# Engineering a nanobody against a hemerythrin-like protein

The target is a hemerythrin-like domain-containing protein from *Sphingobacterium*. Its binding site is largely helical, with hydrophobic side chains set among polar and acidic ones.

Target sequence: METQEKIISTFEELQDAIRSLKNQMVEFELLFNQACDRHIASDFQKEWLLDRIASRHDIISLRHDSLLLVRETVAAFRDFDGFFLDLGQLLQSLEGLMLQHAEEEEYEVAAIIKHWHEKFANAVFFTADLTC

Starting nanobody: QVQLVESGGGLVQAGGSLRLSCAASGFTFSLSIMHWYRQAPGKEREWVAAITPFIGSPHYADSVKGRFTISRDNAKNTVYLQMNSLKPEDTAVYYCNVERIIRGGGSRQYWGQGTQVTVSA

Predicted structure:
């Protein structure tokens, strides 16, 4: 069914995004260690570089953790055969998660959840434009 | 709060070995640069070794290269200093230190209480 194909494809996009962020977090470990080596070699003069790399990692880590929350929420509606059931409740659960984080003033997390709520909503409610 | 607790010091004859341990708490150990320093009587504190975050790269002062080995166990939040071929000039109080990078620039260092190492002729 076309709707199921679109939802499955959107879930695969989410999985790919999670893997991409995980790969970036692995790259951070290498870069941070190399910066630490340079910091020590310079008689501890590279604090700004370490802060810059760590700040980028904080952003990547927040995005990764946010996508894991989205995946956990959406996967709860996936059956044994890989089909998604109760699509209205799926969308309501993502909206609820988004609002929860917005109420706690975690606005970047809420924005990421909102983005994926919109992607799944588009997959659920997509219709071909019909000109009458 | 940051806590660093050294152990493993003692009296040893020249040519002997000791292994120092530093148990850490109150910070994200795996993301931190861990150091050993030492201070002999009447001398300034001197840097001995460091290990970088995660699995870690070791770094040594020239005076201890080839004799001392720094390592870390991130599961136990512990850093070690294996000291071999000890000499009387290695006699000092050995301090564990963590260097934490402050968001927005700079760094902050935290010190343990120290452990005495005495090497007799």
């Amino acid at each position: 069914m076309e709707t199921q194909e679109k939802i499955i494809s959107t879930f695969e996009e989410l999985q790919d995004a999670i893997r991409s962020l995980k790969n970036q977090m692995v790259e951070f470990e290498l870069l941070f260690n190399q910066a630490c080596d340079r910091h020590i070699a310079s008689d501890f003069q590279k604090e700004w570089l370490l802060d810059r790399i760590a700040s980028r990692h904080d952003i990547i880590s927040l995005r990764h953790d946010s996508l894991l929350l989205v995946r956990e929420t959406v996967a709860a509606f996936r059956d044994f055969d890989g089909f998604f059931l109760d699509l209205g409740q799926l969308l309501q659960s993502l909206e609820g998660l988004m609002l929860q984080h917005a109420e706690e003033e975690e606005y970047e997390v809420a924005a990421i959840i909102k983005h994926w709520h919109e992607k799944f909503a588009n997959a659920v409610f997509f219709t071909a434009d019909l000109t009458c | 709060q940051v806590q660093l607790v050294e152990s493993g010091g003692g009296l040893v004859q020249a040519g002997g070995s000791l292994r120092l341990s530093c148990a850490a708490s109150g910070f994200t150990f795996s993301l931190s640069i861990m150091h050993w320093y030492r201070q002999a009587p009447g001398k300034e504190r001197e840097w001995v070794a460091a290990i970088t975050p995660f699995i870690g790269s070791p770094h040594y002062a020239d005076s201890v290269k080839g004799r001392f080995t720094i390592s870390r166990d991130n599961a136990k939040n512990t850093v070690y200093l294996q000291m071999n071929s000890l000499k009387p000039e290695d006699t000092a109080v050995y301090y564990c230190n963590v260097e934490r990078i402050i968001r927005g620039g700079g760094s902050r260092q935290y010190w343990g209480q120290g452990t005495q190492v005495t090497v007799s002729a």

All structures and binding effects described here are predicted by computation, and none has been measured experimentally. Residues are numbered sequentially along each chain and belong to the nanobody unless marked as the target's. Each variant is built on, and compared with, the best design so far.

## 1. Pro53Val

Pro53Val, in the CDR2 loop, is predicted to be beneficial. Proline rests against target Phe32 and Cys36 and makes a backbone hydrogen bond to target Asn33, whereas valine has no lasting contact. The nanobody shifts, giving up contacts at His35, Arg103 and Gly104 but bringing Leu31 against target Phe32, Ala54 and His57. The benefit may therefore come from repositioning. Val53 is carried forward.

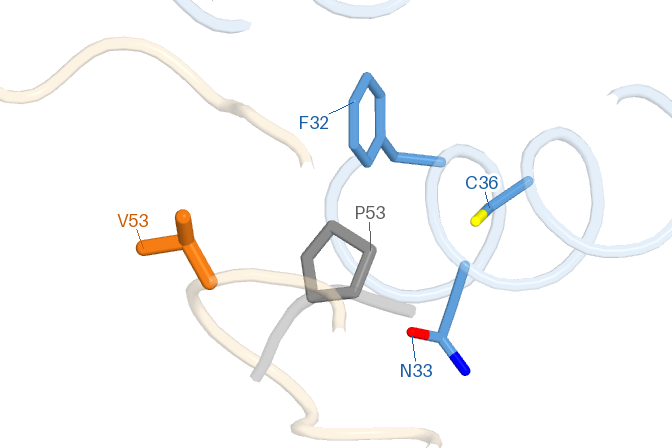
Pro53Val is shown with the old side chain in gray, the new in orange, and target Phe32, Asn33 and Cys36 in blue. Dashes in these pictures mark polar contacts in a single prediction; a bond that most other predictions lack is treated as absent in the text.

## 2. Ile33Val and Phe54Leu

With Ile33Val in CDR1 and Phe54Leu in CDR2, predicted affinity falls. Residue 33 still touches target Phe32 and Cys36, and residue 54 still touches target Glu29. The smaller side chains may fill the same spaces less completely, though neither can be singled out.

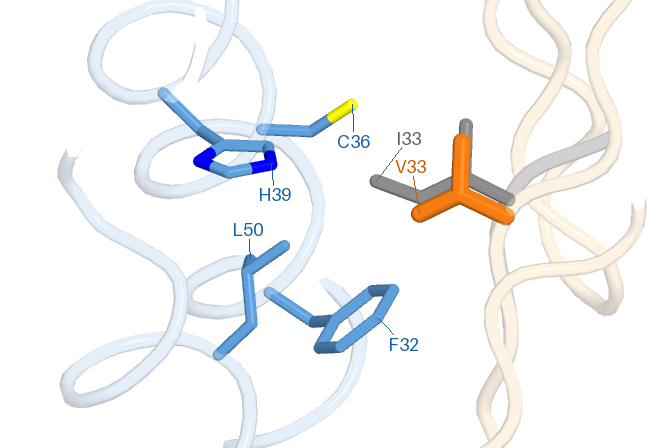
Ile33Val is shown beside target Phe32, Cys36, His39 and Leu50.

## 3. Ser57Asn

Ser57Asn, in CDR2, is predicted to be deleterious. Serine hydrogen-bonds to target Asn33; the longer asparagine leans on that residue and bonds to target Asp37 instead. Here the new bond apparently does not compensate for the old one.

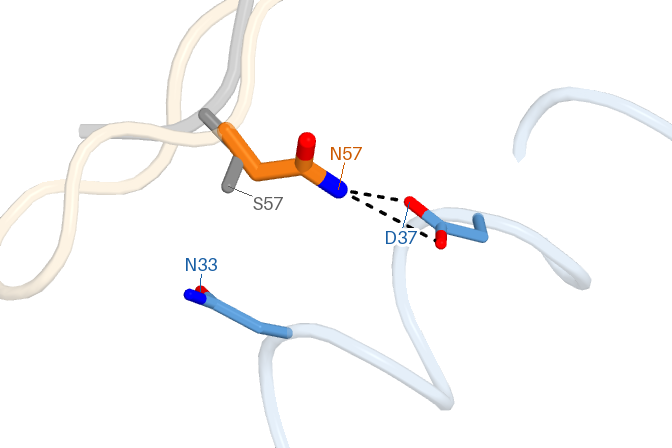
Ser57Asn appears with target Asn33 and Asp37.

## 4. Ser30Asn

The CDR1 substitution Ser30Asn is predicted to destabilize the complex. A hydrogen bond to target Asp58 dwindles to a glancing contact, suggesting that the short hydroxyl meets this carboxylate better than the larger amide does.

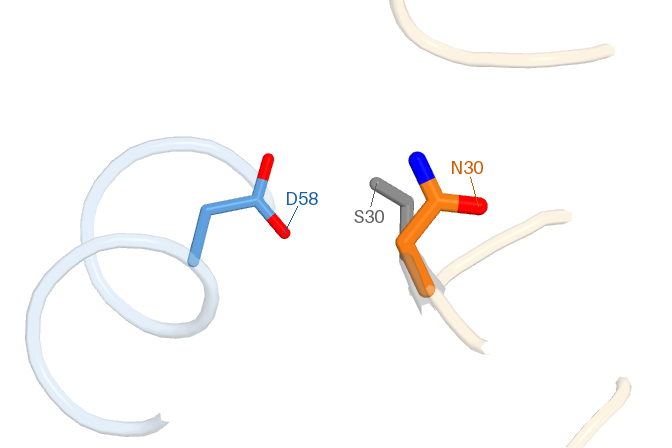
Ser30Asn is drawn with target Asp58.

## 5. Leu31Asn and Phe54Leu

Together, Leu31Asn in CDR1 and Phe54Leu in CDR2 are predicted to be highly damaging. Beforehand, Leu31 lies against target Glu29, Phe32, Ala54 and His57, and Phe54 against target Glu29. Afterward, the nanobody cannot be placed reliably. A polar amide plausibly suits leucine's partly hydrophobic niche poorly, but its effect is not isolated.

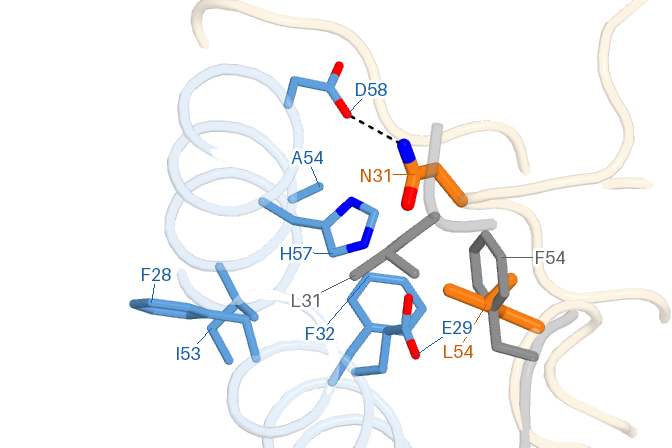
Leu31Asn and Phe54Leu are shown with target residues including Glu29, Phe32, Ala54 and His57.

## 6. Thr52Gly and Gly106Asp

Combining Thr52Gly in CDR2 with Gly106Asp in CDR3 makes predicted affinity fall sharply. Thr52 hydrogen-bonds to target Asn33 and touches target Cys36, while Gly106 grazes target Asp51. The variant has no dependable binding arrangement. Losing threonine's side chain could be responsible, as could placing one acid near another.

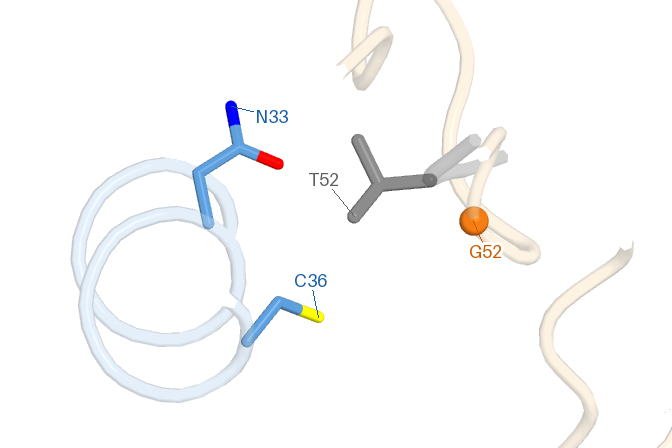
Thr52Gly appears beside target Asn33 and Cys36.

## 7. Leu31Val and Ser57Gly

Leu31Val with Ser57Gly is predicted to be deleterious. The shorter valine retains target Phe32 and Ala54 but loses target Glu29 and His57, and glycine gives up serine's hydrogen bond to target Asn33. Other contacts form and break, including a new one between His35 and target Phe44, apparently without offsetting these losses.

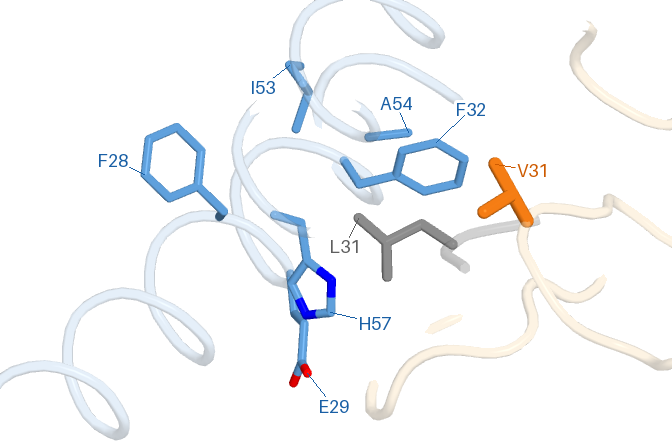
Leu31Val is shown among target Phe28, Glu29, Phe32, Ile53, Ala54 and His57.

## 8. Arg103Ser

Arg103Ser, in CDR3, is predicted to destabilize the complex severely. Arginine only brushes target Asp58 and Leu62, whereas serine contacts and hydrogen-bonds to target Ser55. A close approach of like charges, Glu99 and target Glu47, also disappears. These seemingly favorable changes do not explain the outcome.

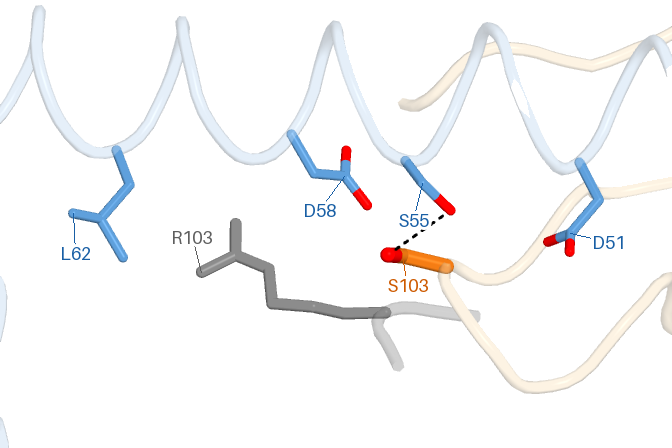
Arg103Ser is drawn with target Asp51, Ser55, Asp58 and Leu62.

## 9. Thr52Trp and Gly105His

Thr52Trp, paired with Gly105His in CDR3, is predicted to be strongly deleterious. No reliable model of the complex emerges. Gly105 has no persistent contact to lose, while tryptophan removes threonine's hydroxyl and may be too bulky beside target Asn33 and Cys36. An effect of histidine on loop shape cannot be excluded.

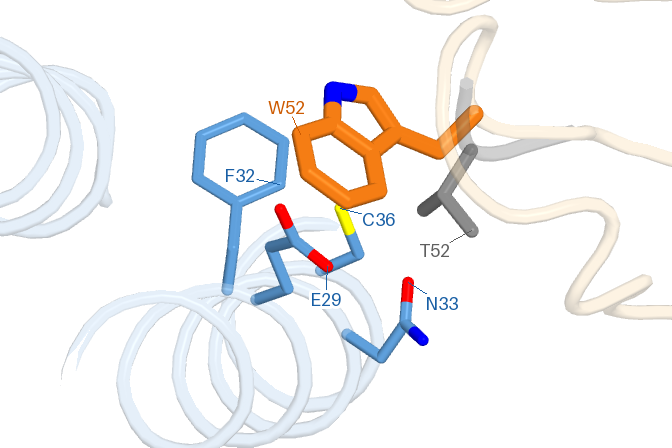
Thr52Trp appears with target Glu29, Phe32, Asn33 and Cys36.

## 10. Gly56Ser and Ile101Phe

With Gly56Ser in CDR2 and Ile101Phe in CDR3, predicted affinity rises. Phenylalanine keeps isoleucine's contacts with target Leu50, Asp51 and Ala54 and also reaches target Phe32 and Glu47. Residue 56 skims target Asn33 either way, although a hydrogen bond to that residue passes from Ser57 to the Ile55 backbone. Broader packing by the aromatic ring is a plausible cause, though not an isolated one. Both substitutions are carried forward.

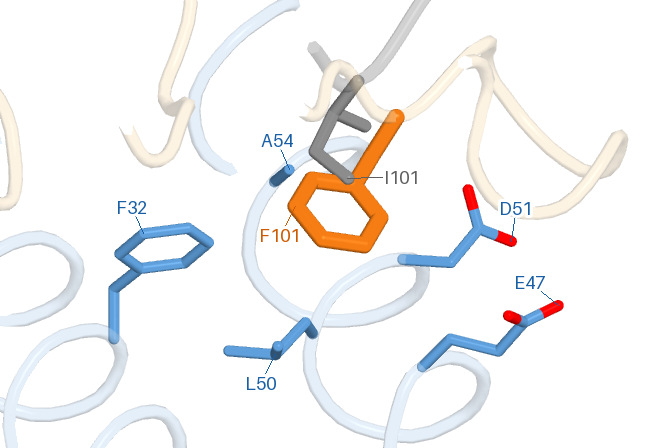
Ile101Phe is shown among target Phe32, Glu47, Leu50, Asp51 and Ala54.

## 11. Ser57Asn and Gly104Asp

Ser57Asn, now accompanied by Gly104Asp in CDR3, is predicted to be advantageous. Asparagine keeps serine's contact with target Asn33 and adds hydrogen bonds to that residue's backbone and to target Asp37. Residue 104 loses its faint contacts with target Asp51 and Ser55.

Unlike in variant 3, serine here has no hydrogen bond to the target to surrender. That may explain the reversal, although Asp104 could also contribute. Both substitutions join the best design so far.

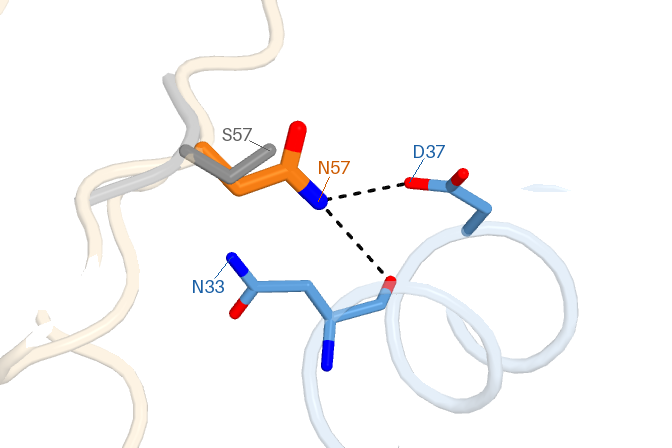
Ser57Asn is drawn beside target Asn33 and Asp37.

## 12. Ile55Gly and Ile102Phe

Ile55Gly in CDR2 and Ile102Phe in CDR3 are jointly predicted to destabilize the complex. Phenylalanine retains target Ala54 and Asp58, adding contact with target Ser55 and a backbone hydrogen bond to target Asp51. Glycine, however, loses isoleucine's packing against target Glu29 and Leu30 and its backbone bond to target Asn33. Leu31 also leaves target Glu29. The losses seem to outweigh the gains.

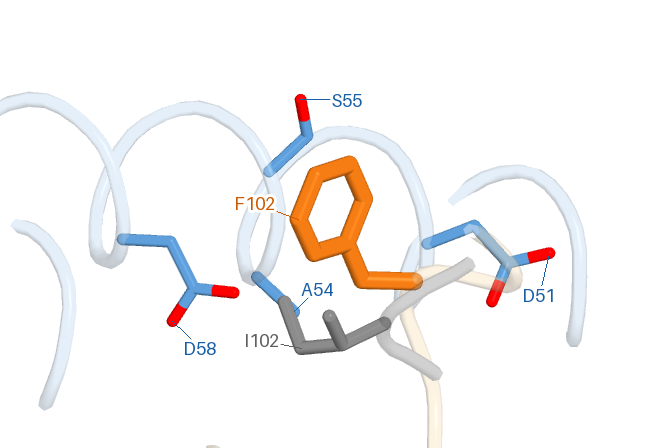
Ile102Phe appears with target Asp51, Ala54, Ser55 and Asp58.

## 13. Ser56Tyr and Arg108Lys

When Ser56Tyr is combined with Arg108Lys in CDR3, predicted affinity falls steeply. Neither new side chain holds a contact, so arginine's salt bridge to target Asp51 vanishes. Ile55 loses its backbone bond to target Asn33, and Leu31 its contact with target Glu29. Lysine preserves the charge but may lack arginine's reach, and tyrosine may disturb CDR2.

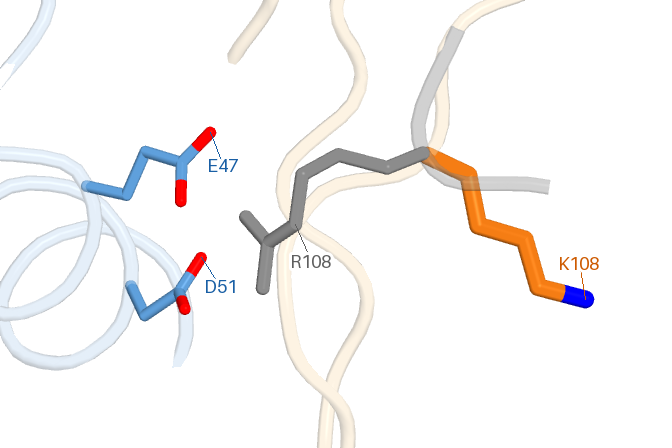
Arg108Lys is shown with target Glu47 and Asp51.

## 14. Phe54Leu and Arg108Gln

The pair Phe54Leu and Arg108Gln is predicted to be damaging. Leucine keeps target Glu29 but loses target His57, and neutral glutamine cannot form the salt bridge to target Asp51. Either loss could matter. Elsewhere, Glu99 stops packing against target His39, and Phe101 exchanges target Glu47 for target Ala54.

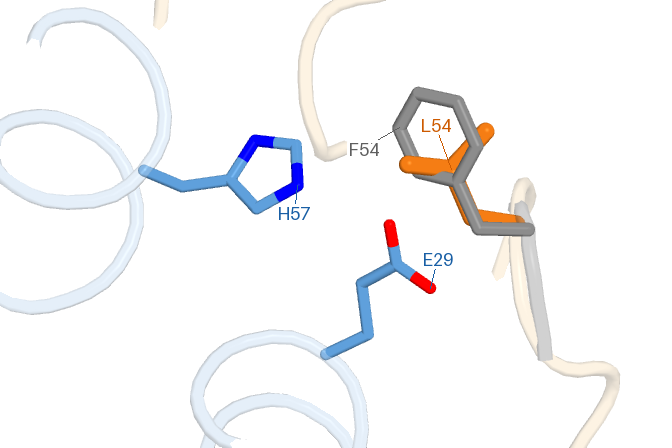
Phe54Leu is drawn with target Glu29 and His57.

## 15. Thr52Ser and Phe101Ile

Thr52Ser with the reversion Phe101Ile is predicted to be highly deleterious. Serine preserves the hydrogen bond to target Asn33 but loses threonine's packing against target Phe32, Asn33 and Cys36. Residue 101 trades target Glu47 for target Ala54, Leu31 loses target Glu29, and Arg103 gains a salt bridge to target Asp58. Threonine's methyl group may thus matter, but so may the missing ring.

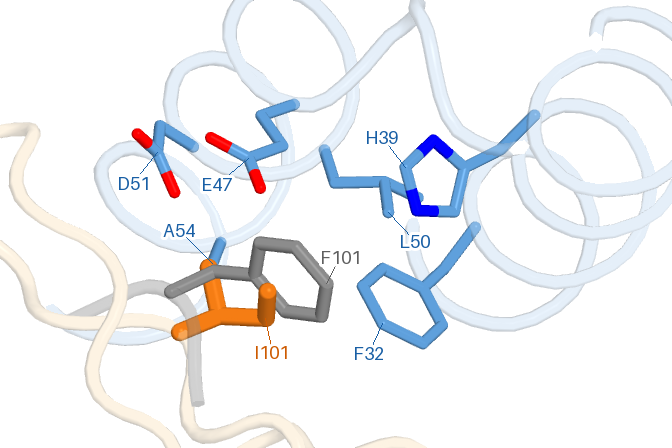
Phe101Ile appears among target Phe32, His39, Glu47, Leu50, Asp51 and Ala54.

## The resulting design

The best design overall is variant 11, carrying Pro53Val, Gly56Ser, Ser57Asn, Ile101Phe and Gly104Asp. It is predicted to be far better than the starting nanobody, and its interface is modelled with confidence.

Final sequence: QVQLVESGGGLVQAGGSLRLSCAASGFTFSLSIMHWYRQAPGKEREWVAAITVFISNPHYADSVKGRFTISRDNAKNTVYLQMNSLKPEDTAVYYCNVERFIRDGGSRQYWGQGTQVTVSA

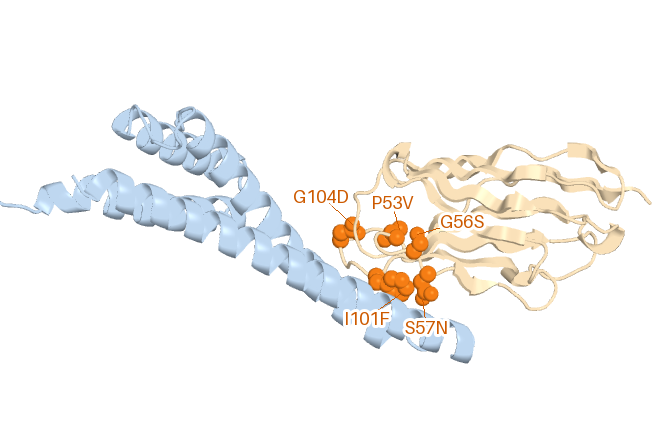
The final complex has the target in pale blue and the nanobody in pale orange, with side chains that differ from the start as orange spheres.

## What this target wants from a binder

The predictions favor hydrophobic packing around target Phe32, supplied by Leu31, Ile33, Thr52 and an aromatic ring at 101. Phe54, Ile55 and Ile102 extend this surface, while His35 and Trp47 cover target Phe44. Valine is preferred to proline at 53, apparently for indirect reasons.

The favored polar groups are precisely placed: Thr52, Asn57 and the Ile55 backbone bond to target Asn33, Asn57 and His59 to target Asp37, and Glu99 to target His39, while Arg108 pairs with target Asp51. The value of Asn57 may depend on accompanying substitutions. Serine at 30 and arginine at 103 are also favored, the latter for reasons its contacts do not reveal.

The predictions discourage shrinking the hydrophobic side chains at 31, 33, 54 and 55, making 31 polar, or replacing Thr52 or Arg108 even with close chemical relatives. Because these cautions come from paired substitutions, the cost of each alone remains uncertain.